Shaping a nanobody against a Zymoseptoria RNA polymerase subunit

A tyrosine on one of the target's strands marked the site, offering both an aromatic face and hydrogen-bonding groups beside a patch of phenylalanines and valines. The target was a DNA-directed RNA polymerase subunit from Zymoseptoria, and the binder was a nanobody. Nothing here was measured: every structure and every effect is a prediction.

Target sequence: MFFVKNMDREVTIHPSYFNSDAEKIVLDRLRADIEGTIEGTLMVIRIVDVEDISEPKLQPGTGMAVYHLHYRAIVWRPFRGEVVDGLVSSVVNNGFFVDVGALSVFVSKAMIPSTLKYTMEGSTPAFTDNQDQSVERGTQVRLRIKGIRGEMGSMYAIGSIREDYLGPLLQ

Starting nanobody: QVQLVESGGGLVQPRGSLRLSCAASGFKHPIKYMSWYRQAPGKEREMVSTIWLGFDITNYSDSVKGRFTISRDNAKNTVYLHMNSLKPEDTAVYYCNAESPRESPWGQGTQVTVSS

Numbering runs sequentially along each chain and follows no antibody scheme. In the starting model, the binder's CDR2 laid Trp52, Phe55, Ile57 and Asn59 across the target's strands, around Val92, Phe97, Phe106 and that tyrosine, Tyr156. Lys32 in CDR1 formed a salt bridge with target Asp99, while Arg102 in CDR3 hydrogen-bonded to the backbone of target Ala32 and Glu35. Each step mutated the best binder so far, called the parent.

The first step was Leu53Pro, in CDR2, and by the model's reckoning the variant bound about as well as the parent. Leucine had made no lasting contact, whereas proline rested against target Tyr156. The added contact brought no evident benefit, and the parent stayed.

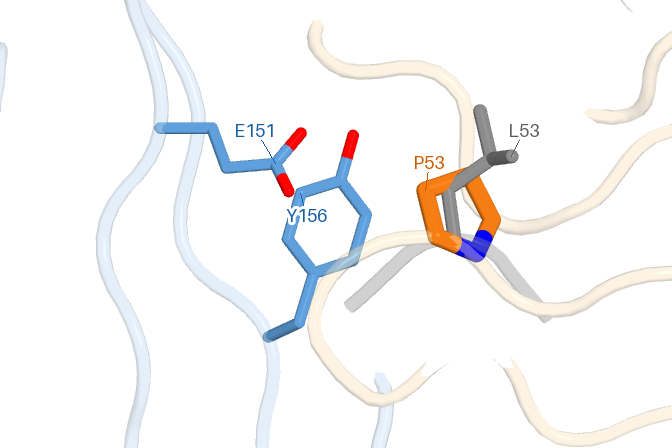
Leu53Pro near target Glu151 and Tyr156, with the old binder overlaid on the new model, the old side chain gray, the new one orange and target residues blue. The close-ups each come from a single predicted structure, whose polar contacts are dashed; the text counts only contacts that most of the models share.

With Phe55Leu, predicted affinity fell sharply. The phenylalanine had nestled among target Phe97, Ser104, Val105, Phe106 and Tyr156, but the leucine variant could not be placed reliably on the target. A smaller, nonaromatic side chain probably filled this hollow less well.

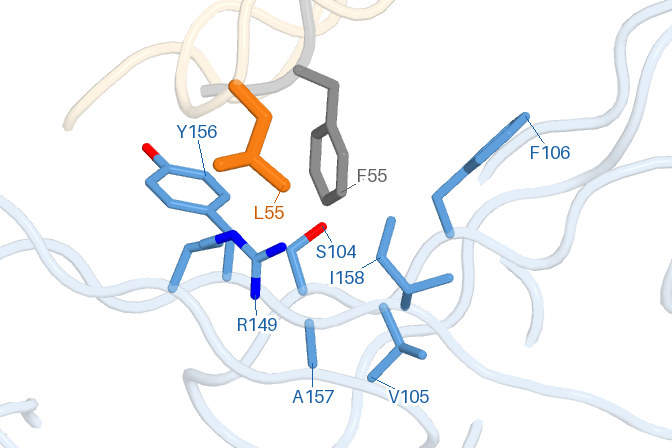
Phe55Leu with target Ser104, Val105, Phe106 and Tyr156.

Following Gly54Met, computed affinity increased. Glycine had offered only a backbone hydrogen bond to target Tyr156, while methionine lay along both Ser154 and Tyr156. Its long, flexible side chain plausibly covered surface that glycine left bare. This variant became the parent.

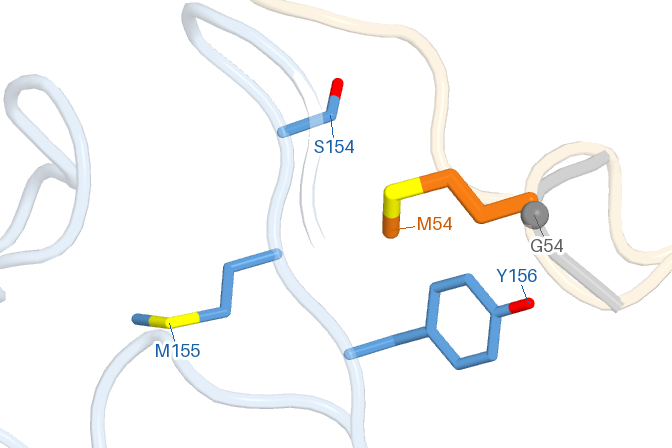
Gly54Met beside target Ser154, Met155 and Tyr156.

The CDR3 pair Glu99Gln+Pro101Val enhanced predicted affinity. Binder position 99 made no steady contact before or after, but Val101 met target Ala102, which proline had not. A small hydrophobic contact is a reasonable explanation, although the mutations were not tested apart. Both were carried forward.

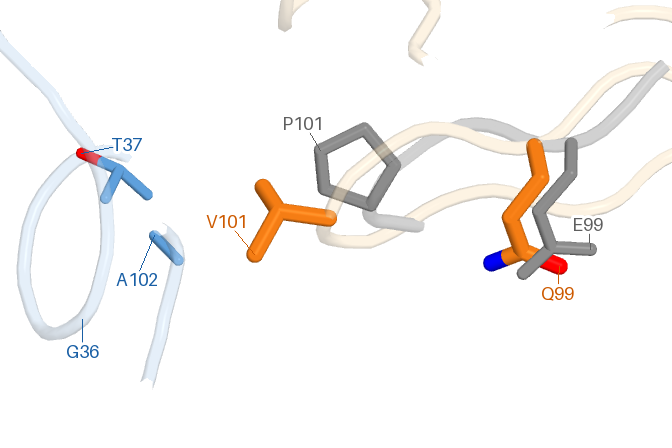
Glu99Gln+Pro101Val near target Gly36, Thr37 and Ala102.

Modelled with the target, Tyr33Glu+Asp56Gly seemed no different as a binder. Neither position, in CDR1 and CDR2 respectively, engaged the target in either form. Nearby, binder Lys32 traded its salt bridge with target Asp99 for a hydrogen bond to the Ala102 backbone, and binder Met54 lost a backbone hydrogen bond to Tyr156. The parent was retained.

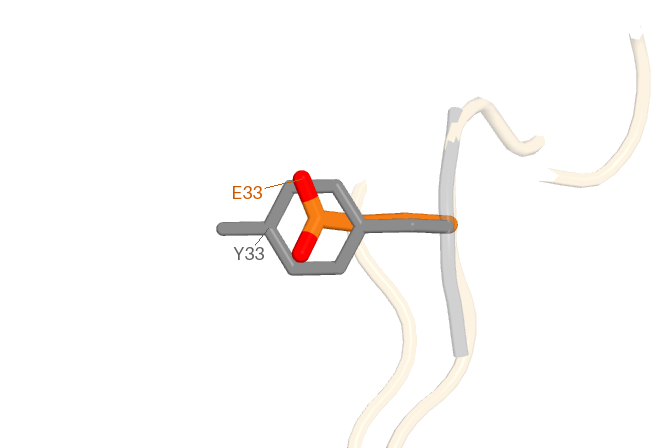
Tyr33Glu, with no target residue close enough to draw.

Tyr33Glu+Leu53Pro+Ser100Asp was, by the model's reckoning, a stronger binder than the parent. Glu33 just grazed target Ser90, which tyrosine had not, while positions 53 and 100 had no steady partners before or after. The contacts do not explain the gain, and no single mutation can claim it. All three entered the new parent.

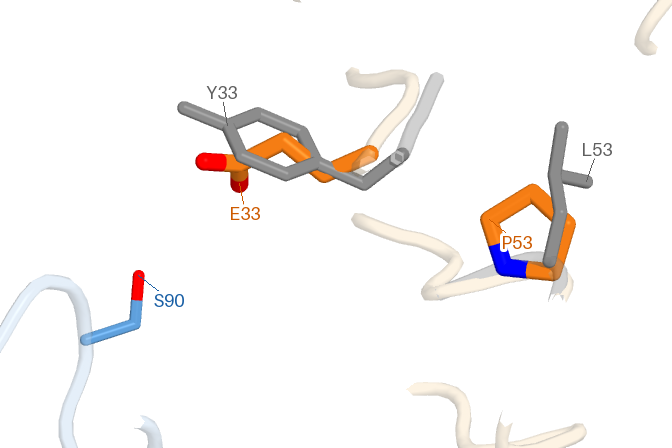
Tyr33Glu+Leu53Pro near target Ser90.

With Glu33Met+Trp52Leu+Phe55Met, expected affinity dropped steeply, and no dependable arrangement of the complex emerged. Trp52 had covered target Ser90, Val92 and Phe97, next to the hollow holding Phe55, whereas Glu33 had been marginal. Removing both aromatic rings probably stripped away much of the hydrophobic core, though their separate costs are unknown.

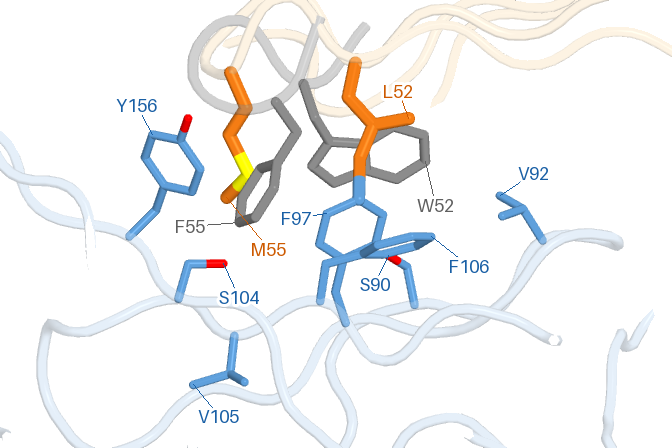
Trp52Leu+Phe55Met with target Val92, Phe97, Phe106 and Tyr156.

Following Arg102Lys, predicted affinity was maintained. Lysine kept the hydrogen bonds to the backbone of target Ala32 and Glu35 and also leaned on Thr37, while binder His29 gained a hydrogen bond to the Asp33 backbone. Either long, positively charged donor apparently suited these backbone carbonyls. The parent kept arginine.

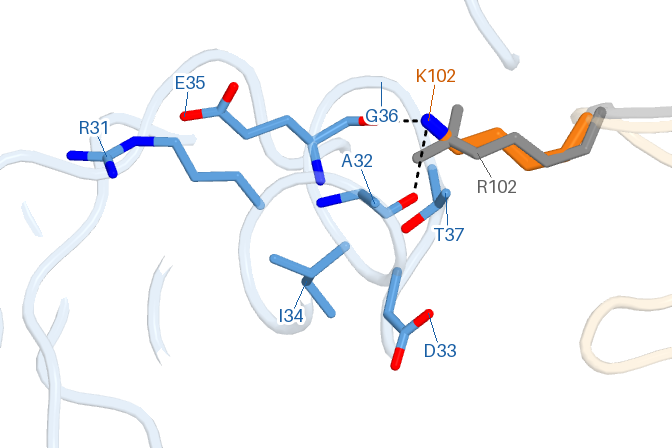
Arg102Lys beside target Ala32, Glu35 and Thr37.

Pro30Met+Phe55Tyr+Arg102Thr greatly reduced modelled affinity. Met30 in CDR1 pressed against target Ser154, which proline had only skimmed, but binder Met54 lost its contact there. Tyr55 kept its aromatic neighbors and added hydrogen bonds to target Ser104, Val105 and Ala157. Thr102 lost arginine's backbone bonds and merely brushed Thr37. New hydrogen bonds need not pay, since burying a hydroxyl means stripping its water, but the blame here could not be divided.

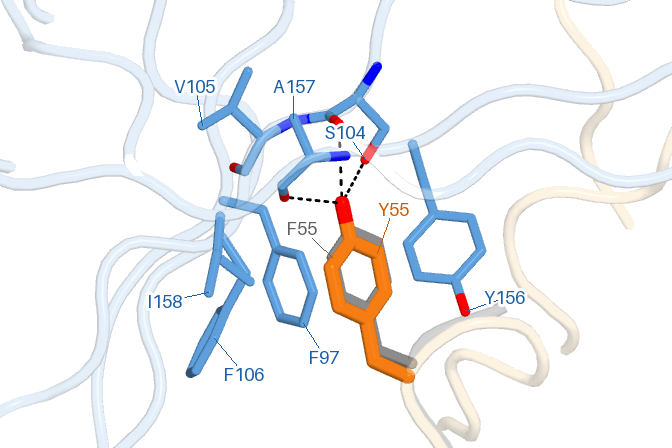
Phe55Tyr among target Phe97, Ser104, Val105, Phe106, Tyr156 and Ala157.

The Glu33Gln+Phe55Tyr+Arg102Asn variant, modelled in the complex, appeared a far weaker binder. Gln33 lost the faint touch on target Ser90, and Tyr55 again bonded to the backbone of Ser104 and Ala157. Asn102, like threonine, hardly reached Thr37 and made neither of arginine's bonds. Tyrosine had again arrived with a shortened residue 102, so either could have been responsible.

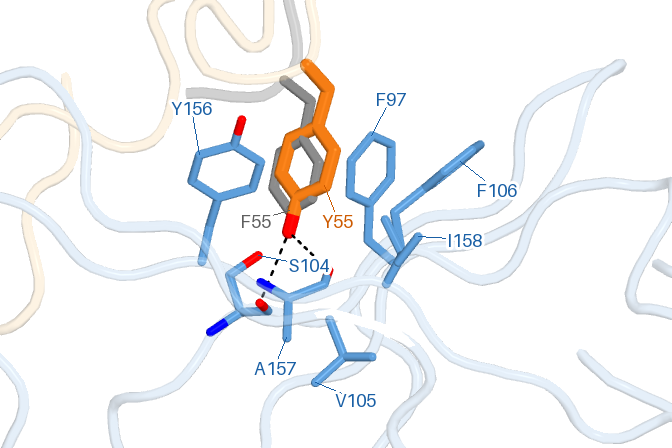
Phe55Tyr with target Phe97, Ser104, Phe106, Tyr156 and Ala157.

By the model's reckoning, Met54Gly+Arg102Lys bound more weakly than the parent. Lys102 and binder His29 behaved as they had with lysine alone, while Gly54 offered only its backbone bond to target Tyr156. Because lysine had been neutral by itself, the loss pointed to the missing methionine contacts with Ser154 and Tyr156.

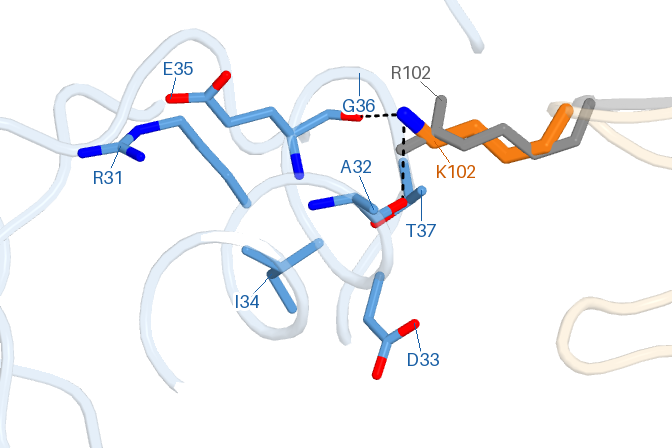
Arg102Lys alongside target Ala32, Asp33, Glu35 and Thr37.

With Glu33Gln+Phe55Ile, computed affinity fell. Gln33 skimmed target Ser90 much as glutamate had. Ile55 still met Phe97, Phe106 and Tyr156 but no longer reached Ser104 or Val105, suggesting an incompletely filled hollow. The contacts do not say why this variant suffered less than the leucine one, which came from an earlier parent.

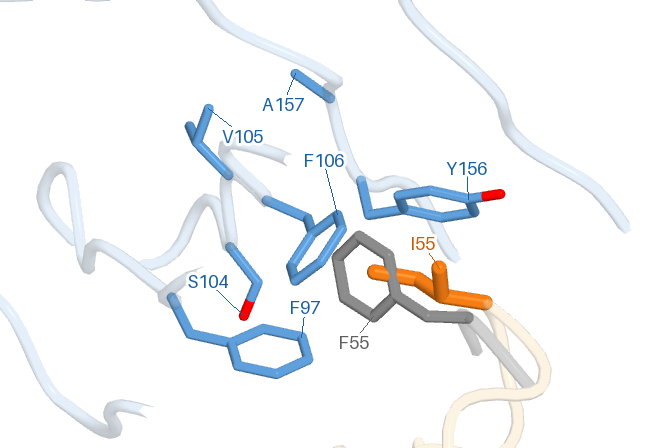
Phe55Ile with target Phe97, Ser104, Val105, Phe106 and Tyr156.

Following Met54Val+Arg102Met, predicted affinity decreased. The shorter Val54 touched target Tyr156 but gave up Ser154. Met102 lay against Thr37, yet had no side-chain donor for the Ala32 and Glu35 backbone. Either loss, or both, could account for the result.

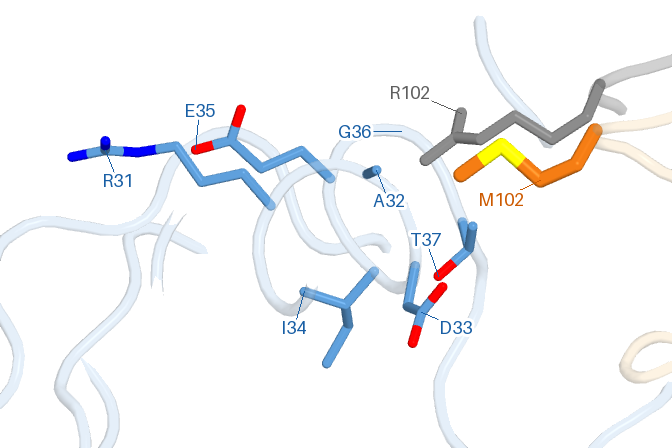
Arg102Met near target Ala32, Glu35 and Thr37.

Met54Gly+Asp100Ser+Val101Pro, which restored three starting residues, strongly reduced expected affinity. Gly54 gave up the side-chain contacts with target Ser154 and Tyr156, Pro101 gave up Ala102, and position 100 remained without a partner. The fall exceeded that of Met54Gly+Arg102Lys, suggesting that at least one of the reverted CDR3 residues also mattered.

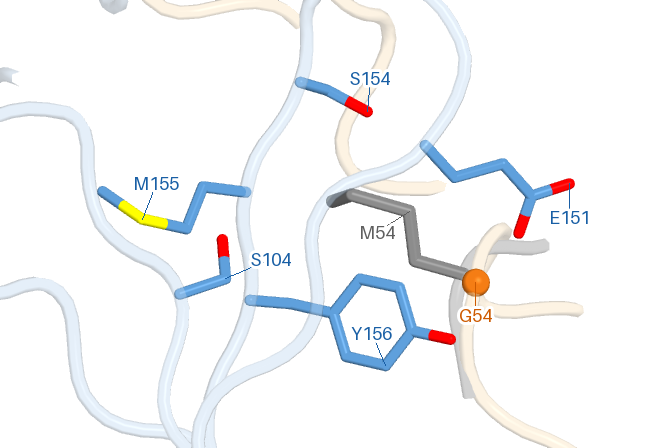
Met54Gly beside target Ser154, Met155 and Tyr156.

Modelled against the target, Met54Gly+Arg102Lys+Ser104Asn seemed a weaker binder. Binder position 104, in CDR3, made no steady contact as serine or asparagine. Lys102 preserved the backbone bonds and touched target Thr37, so the absent Met54 side chain was again the likeliest cause.

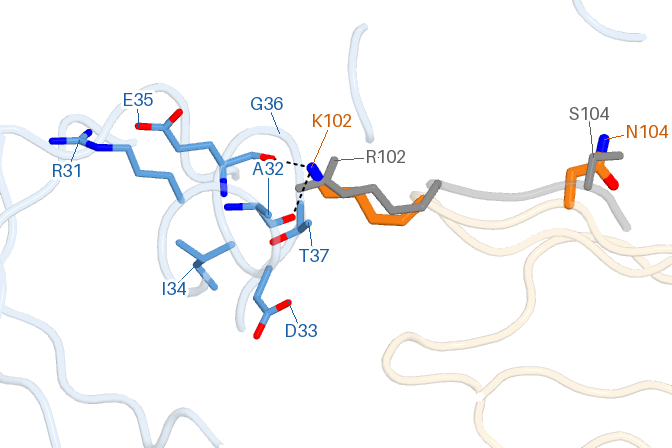
Arg102Lys+Ser104Asn near target Ala32, Glu35 and Thr37.

Lys32Glu+Val101Tyr was, by the model's reckoning, a much weaker binder, and its position on the target was uncertain. Glutamate replaced the salt-bridge partner of target Asp99 with a like charge, and tyrosine put a bulky ring where valine had met Ala102. Repulsion and crowding are both plausible, but neither was isolated.

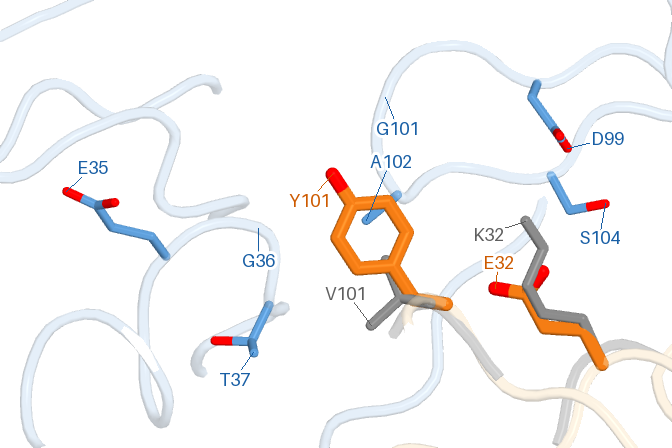
Lys32Glu+Val101Tyr near target Thr37, Asp99 and Ala102.

The best design overall was the parent from the sixth step, carrying Tyr33Glu+Leu53Pro+Gly54Met+Glu99Gln+Ser100Asp+Pro101Val. It was predicted to bind far better than the starting nanobody, through a confidently modelled interface that also included a salt bridge between binder Lys28 and target Asp33.

Final nanobody: QVQLVESGGGLVQPRGSLRLSCAASGFKHPIKEMSWYRQAPGKEREMVSTIWPMFDITNYSDSVKGRFTISRDNAKNTVYLHMNSLKPEDTAVYYCNAQDVRESPWGQGTQVTVSS

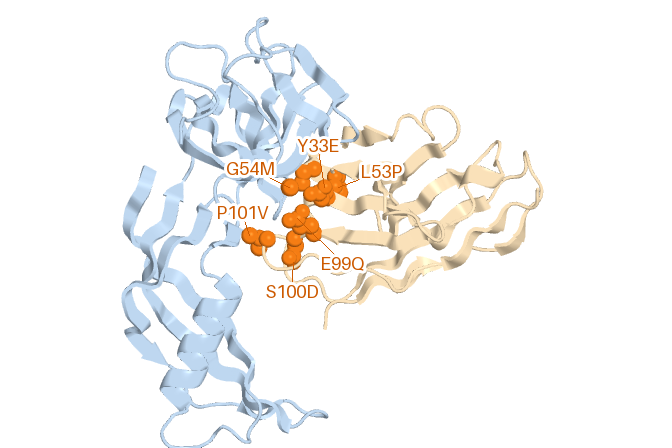
The whole final complex, with the target pale blue, the binder pale orange and side chains differing from the start as orange spheres.

For this target, the predictions favored a hydrophobic CDR2 core: phenylalanine at binder position 55 in the hollow by target Phe97, Phe106 and Tyr156, with Trp52 and Ile57 alongside, and a methionine at 54 long enough to span Ser154 and Tyr156. Around that core, the favored designs had lysine at 32 facing target Asp99, a compact valine at 101 against Ala102, and arginine or lysine at 102 donating to the Ala32 and Glu35 backbone. The predictions argued most directly against leucine at 55 and glycine at 54. Other replacements of Phe55, loss of the Trp52 ring, an acid at 32, a bulky ring at 101 and uncharged residues at 102 also looked best avoided, although each was seen only alongside other mutations.